# Editing a nanobody against an archaeal thymidylate synthase family protein

The target is an archaeal protein containing a thymidylate synthase/dCMP hydroxymethylase domain. Its site spans helices, strands and loops, mixing aromatic and charged side chains.

Target sequence: MKFFSITAFDIPDAWSQVVEKISDEGDVFRIERGSEITNTRKIAMSLEITNPENRPLVHEACPFSAKYVEKYALEYLFIGEKKDSEEYTYGQRLRAPVDQIQRVIERYREYKGDRQNTMLIRRPEDIDSHDPPCLTVLDTELTDNKLHFFVYFRSWDAYAGFPANVAGLQLLKEYMADEIGVSPGKTYAFSKNIHLYERQFEIANEMVHGKRKRPGTWKAEE

Starting nanobody (VHH): QVQLQESGGGLVQPGGSLRLSCAASGFTLSDYEMSWVRQAPGEGREWVSSIYPKDDITFYAKSVKGRFTIARDNVKNTLYLLMDSLKSDDTAVYYCAKENYLSGDSTGSWGQGTQVTVSS

Predicted starting complex, target first:
Amino acid sequence: MKFFSITAFDIPDAWSQVVEKISDEGDVFRIERGSEITNTRKIAMSLEITNPENRPLVHEACPFSAKYVEKYALEYLFIGEKKDSEEYTYGQRLRAPVDQIQRVIERYREYKGDRQNTMLIRRPEDIDSHDPPCLTVLDTELTDNKLHFFVYFRSWDAYAGFPANVAGLQLLKEYMADEIGVSPGKTYAFSKNIHLYERQFEIANEMVHGKRKRPGTWKAEE
Amino acid sequence: QVQLQESGGGLVQPGGSLRLSCAASGFTLSDYEMSWVRQAPGEGREWVSSIYPKDDITFYAKSVKGRFTIARDNVKNTLYLLMDSLKSDDTAVYYCAKENYLSGDSTGSWGQGTQVTVSS
């Protein structure tokens, strides 16, 4: 398994670099997903996004609009309730049975040097779940009046999941930073298995390499 | 409870057309990546087409590009696969799938399938 450390400027830059790294360097693994047997290309990574507040939050090639990301952030991350059809949402996990978001805001209001403001999404009982949360922990650090996020995804769809998840987490960070009275800071993300599915290989390759298709350069690949 | 119910399959001659439907209940179809997948007798499952929440974003397997069209009706909460220029190789059970990347990765939920048979 290959491990990469990636530094990106903003969320669209992060998405491009991650998809490119997987497309160019990821090892192919055959997996079973429900009744489907398919291939993935995957890497392990650490990622630093230095200016995740920069707009737009979504790359123009992203299969989502900015409006979709705002809906995702509200309904899946911010609201502590789920629809009856959902096993969980991250908002539910973050706010029940303990409202971790609100408690972290209150703790930072009292002491900005607090080092104990880790929020959990994954529960021990999820080990036996059919579909346990991919985002397991949302950790925070407040340094130089900036709120930083640290997240771990045990499994991550780089093409479709990553752009919505990271943009939505940035909106959550901005909300929390405002409630604390500080600026939003960097995003750090870690995954042992960030990947592209085989159905995404051609689309992802066109996204990251299509701009580089010059007559002399790309003829060798066809 | 999430439910996907495919319909519209049948027997058709080569060169013919069919429209498959997938009625979704228990979730809002437009919030998810939706896919069509097919399985021929004695073979593994093959991805056919996907549509993302952004209606302009659709993708097709090479074997069906130009012949098949994925679409959805958000009012009816229904996914469609419009199949033209059908070939014997298109004979399979066709499944509608809900891809769940909102958590970060897809685990997929599948319907019961509808049989398409293209007679030679």

All structures and binding changes here come from computation, not experiment. Numbering runs sequentially along each chain rather than by an antibody scheme. Each round edits the template, the best binder so far, and is compared with it.

## Round 1: P53I

Is P53I a good or bad idea for binding? Neither, really: predicted binding holds steady. In CDR2, proline rests on target Y68. Isoleucine also reaches target F64, to no evident benefit, so the template keeps proline.

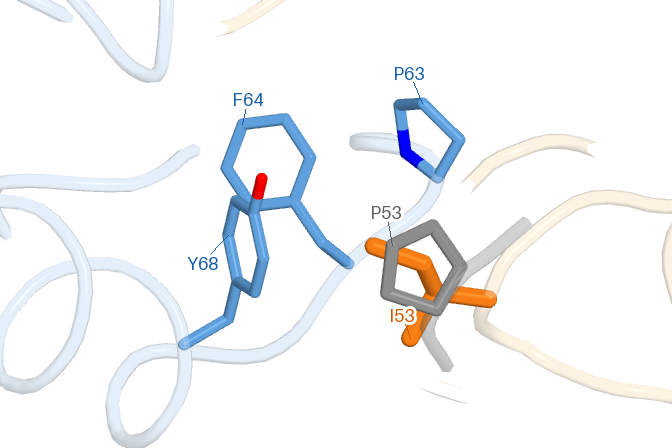
P53I near target P63, F64 and Y68, with the old side chain gray, the new orange and target residues blue. In every panel, a dashed line is a polar contact in that particular model; the discussion ignores those that don't recur across predictions.

## Round 2: G104Y

What does G104Y do to binding? It impairs predicted binding. This CDR3 glycine makes a backbone-to-backbone hydrogen bond with target D157. Tyrosine instead lies against target R33 and Y197, and the binder shifts, losing hydrogen bonds to target Y68 and Y72. Glycine stays, probably because its smallness lets the loop sit close.

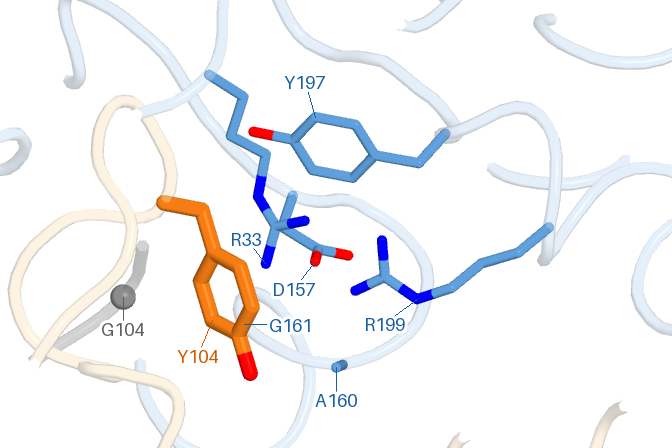
G104Y near target R33, D157 and Y197, with the old binder overlaid on the new pose.

## Round 3: G26L+K54Y+D105W

How is binding affected by G26L+K54Y+D105W? Negatively, in the prediction. Leucine in CDR1 loses a backbone hydrogen bond to target S85, and tyrosine in CDR2 leaves target P63 and F64. In CDR3, tryptophan trades hydrogen bonds with target S155, H195 and Y197 for contact with target R33. The binder shifts, no single edit can be blamed, and none is kept.

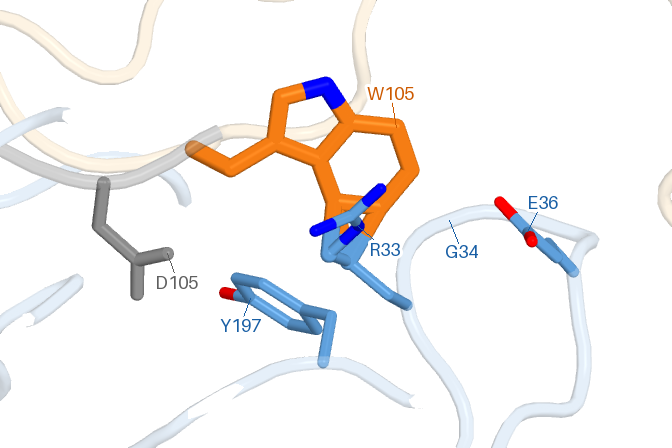
D105W near target R33, E36 and Y197, with the old binder overlaid on the new pose.

## Round 4: T28D

Is binding stronger or weaker with T28D? Neither; it is computed to be about equal. Neither side chain at this CDR1 position holds onto the target, and the template is unchanged.

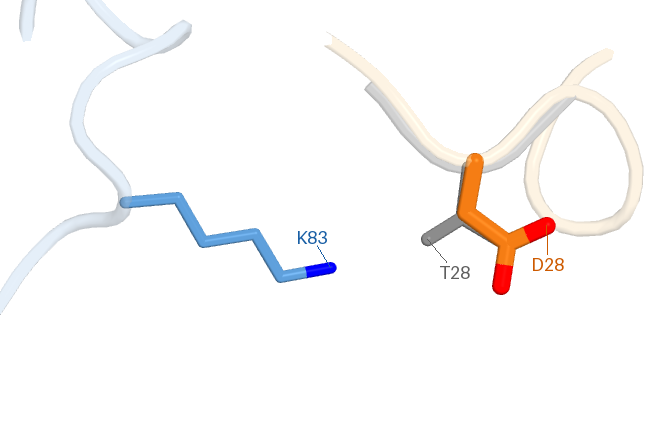
T28D with target K83.

## Round 5: Y52S+S103Y+G104S

Y52S+S103Y+G104S: good idea or bad? Bad; predicted binding drops. Shrinking Y52 in CDR2 removes packing against target P63, Y159 and A160 and a hydrogen bond to target Q200. In CDR3, position 103 moves from target Y90 to Y72 and Y76, while S104 bonds to target D131 instead of D157. The binder shifts and finds other contacts, which apparently do not compensate. All three edits are dropped.

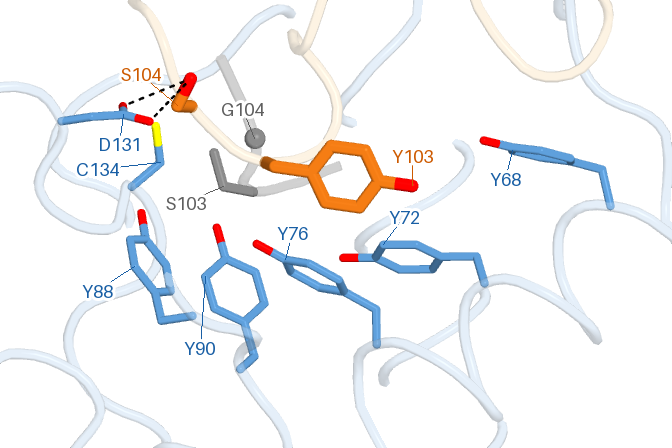
S103Y+G104S near target Y72, Y76, Y90 and D131.

## Round 6: E33R

What does E33R do to binding? It greatly impairs modelled binding. This CDR1 glutamate forms a salt bridge with target R199. Arginine pairs with target D157 but puts positive charge beside R199, and binder E99 loses its bridge to target R33. Replacing attraction with repulsion likely explains the large drop, and glutamate stays.

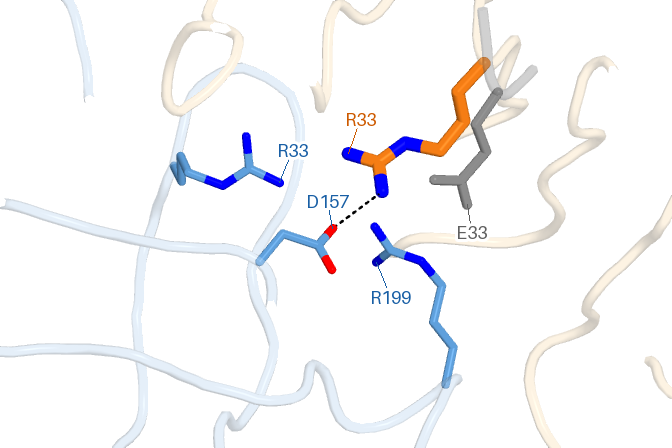
Binder E33R near target R33, D157 and R199.

## Round 7: E33Y

How is binding affected by E33Y? Negatively, by prediction. Tyrosine touches and hydrogen-bonds to target R199 but cannot form the salt bridge. Binder D31 also loses its bridge to target K71. A neutral partner seems insufficient for R199, so the template stands.

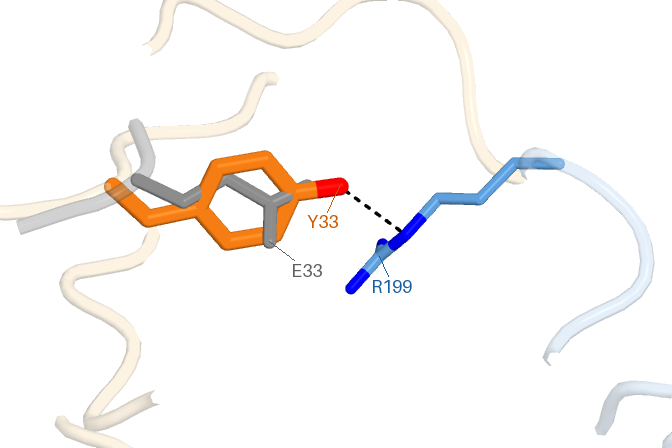
E33Y beside target R199.

## Round 8: S106I

Stronger or weaker with S106I? Neither; expected binding is about equal. In CDR3, serine only grazes target R33 and Y197. Isoleucine presses against both and against target D157, while binder P53 leaves target Y68. These changes may cancel, and serine stays.

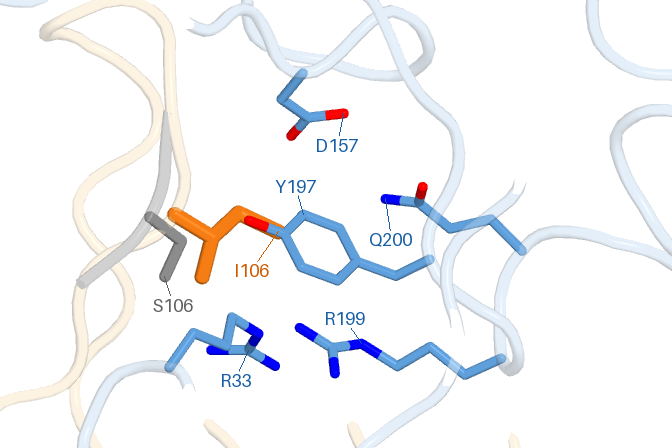
S106I near target R33, D157 and Y197.

## Round 9: F27V

Is F27V a good or bad idea? Neither, really: modelled binding holds steady. This CDR1 position has no lasting target contact before or after, and the template keeps phenylalanine.

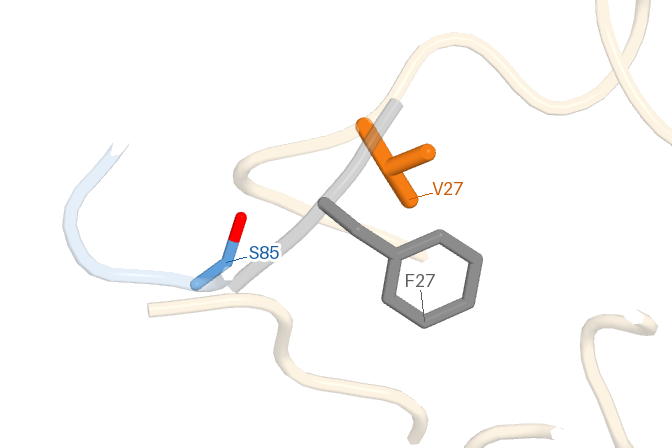
F27V with target S85.

## Round 10: E33W

What does E33W do to binding? It impairs predicted binding. Tryptophan lies against target R199 without a salt bridge, and binder K54 leaves target P63. Glutamate stays; all three replacements suggest that its negative charge is what matters.

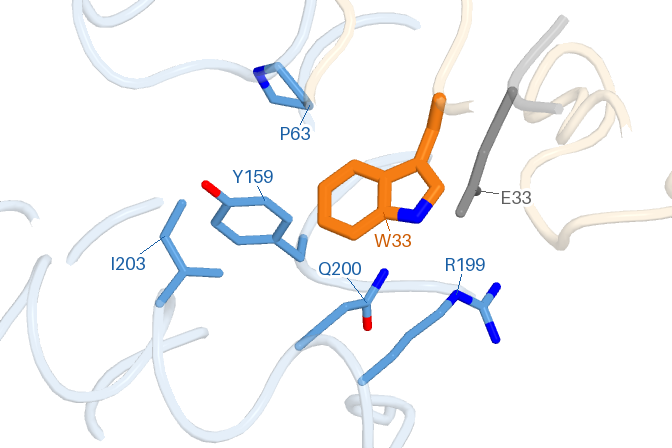
E33W near target Y159, R199 and Q200.

## Round 11: K54W

How is binding affected by K54W? Negatively, as computed. Tryptophan keeps lysine's contacts with target P63 and F64 and adds Y68 and A160. However, the binder shifts: its Y52 leaves target P63 and Y159, and its D31 loses a hydrogen bond to target Y68. The bulky ring probably displaces useful neighbours, and it is not kept.

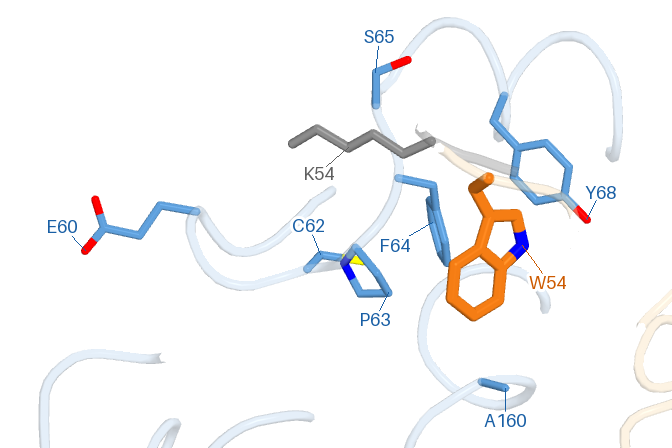
K54W near target P63, F64, Y68 and A160.

## Round 12: Y52K

Stronger or weaker with Y52K? Far weaker, in the prediction. The variant cannot be placed reliably on the target, so its contacts are unknown. Plausibly, a flexible, charged lysine cannot replace a ring seated against target P63, Y159 and A160. Tyrosine stays.

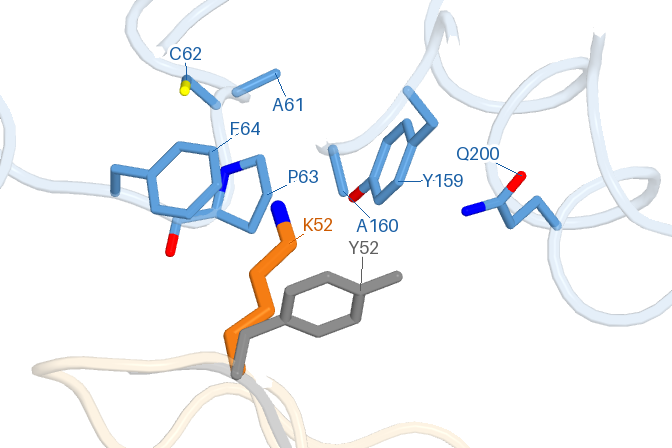
Y52K overlaid on the earlier design's pose, near target P63, Y159, A160 and Q200.

## Round 13: Y101F

Y101F: good idea or bad? Good; predicted affinity rises. In CDR3, either ring sits against target F64, Y68, A160 and G161, so those contacts do not explain the gain. This largely nonpolar patch may prefer a ring without a hydroxyl. Elsewhere, binder L102 leaves target Y76, and binder D105 no longer crowds the like-charged target D157. This variant becomes the template.

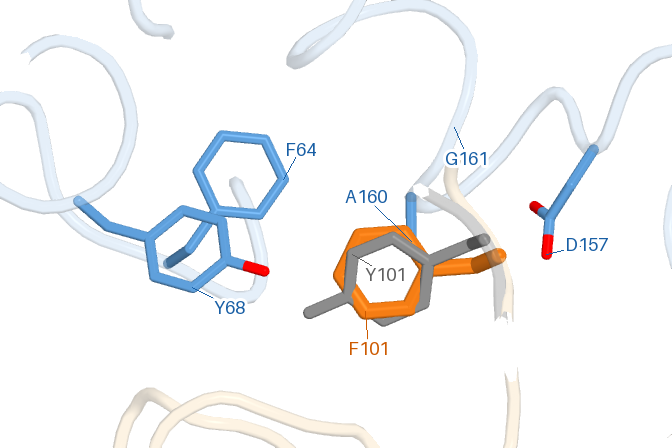
Y101F near target F64, Y68, A160 and G161.

## Round 14: E99F

What does E99F do to binding? It enhances modelled binding. This CDR3 glutamate forms a salt bridge with target R33 but also sits near the negative target E36. Phenylalanine leans on that arginine without repelling the acid, which may outweigh the lost bridge. The edit joins the template.

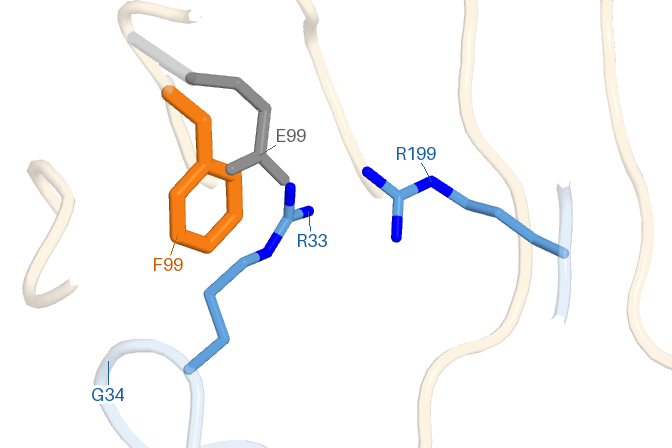
E99F near target R33, G34 and R199.

## Round 15: S35D+S103G+G108D

How is binding affected by S35D+S103G+G108D? It isn't, really, by prediction. Binder position 35 in CDR1, previously unengaged, gains salt bridges with target R33 and R199 but lies near target E36. In CDR3, G103 swaps contact with target Y76 for backbone hydrogen bonds to target Y90 and C134, while position 108 remains marginal. Repulsion may offset the new bonds, and none of the edits is kept.

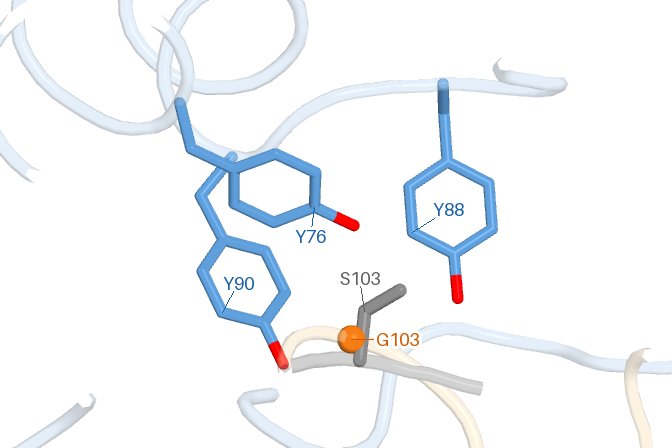
S103G near target Y76, Y88 and Y90.

## Round 16: I57N

Stronger or weaker with I57N? Neither; computed binding is about equal. Both side chains at this CDR2 position rest on target P63, suggesting tolerance for polarity. Added CDR3 contacts bring no clear benefit, and isoleucine stays.

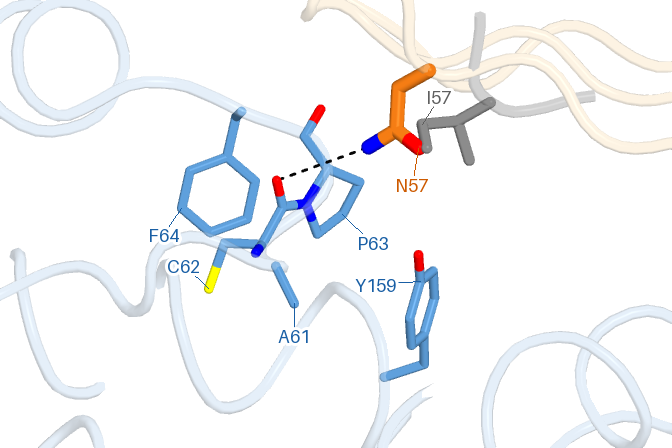
I57N near target P63, F64 and Y159.

## Round 17: S30E+N100D+L102R

Is S30E+N100D+L102R a good or bad idea? Good; predicted affinity rises. In CDR3, leucine touches target Y68 and Y72, with backbone hydrogen bonds to target Y90 and N165. Arginine lies along target Y72 and Y76, bonds through its backbone to Y72 and N165, and adds a salt bridge with target E86. Binder D105 also gains a hydrogen bond to target H195.

Binder E30 in CDR1 and D100 in CDR3 make no lasting target contact, but the three edits are tested only together, so their shares are unknown. All enter the template.

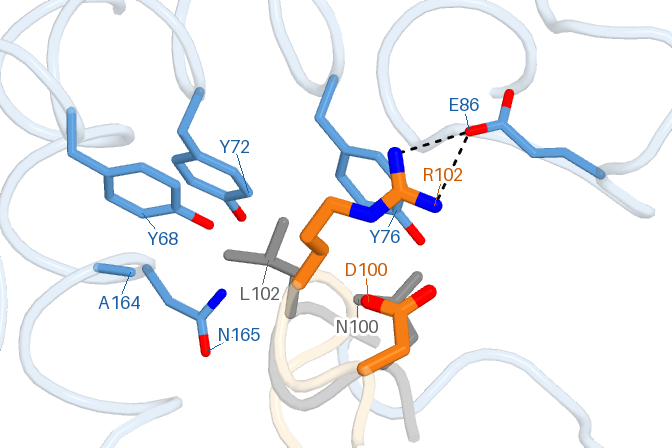
N100D+L102R near target Y72, Y76, E86 and N165.

## The resulting design: S30E+E99F+N100D+Y101F+L102R

The best design overall carries these five edits and is predicted, with a confidently modelled interface, to bind far better than the start.

Final sequence: QVQLQESGGGLVQPGGSLRLSCAASGFTLEDYEMSWVRQAPGEGREWVSSIYPKDDITFYAKSVKGRFTIARDNVKNTLYLLMDSLKSDDTAVYYCAKFDFRSGDSTGSWGQGTQVTVSS

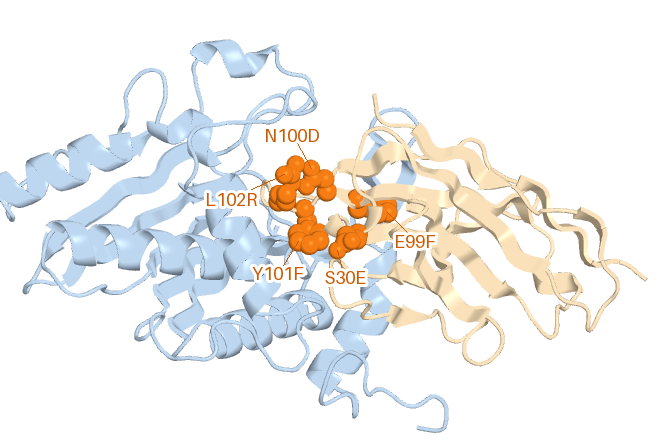
The final complex, with the target pale blue, the binder pale orange and side chains that differ from the start as orange spheres.

## What this target wants

The predictions favor an interface carried by CDR3, supported by an acid at binder position 33 facing target R199 and a tyrosine at 52 against target P63 and Y159. Within CDR3, they favor phenylalanine at 101 in the patch around target F64 and Y68, and at 99 beside the target's arginines. Arginine at 102, reaching target E86, is favored as part of a combined change.

They also favor keeping glycine at 104 for its backbone bond to target D157 and, less certainly, aspartate at 105 for hydrogen bonds to target S155, H195 and Y197. The single edits at binder positions 27, 28, 53, 57 and 106 make little predicted difference. The predictions argue against removing or reversing the charge at 33, losing the ring at 52, and placing bulky aromatics at 54 or 104, where new packing can cost established contacts.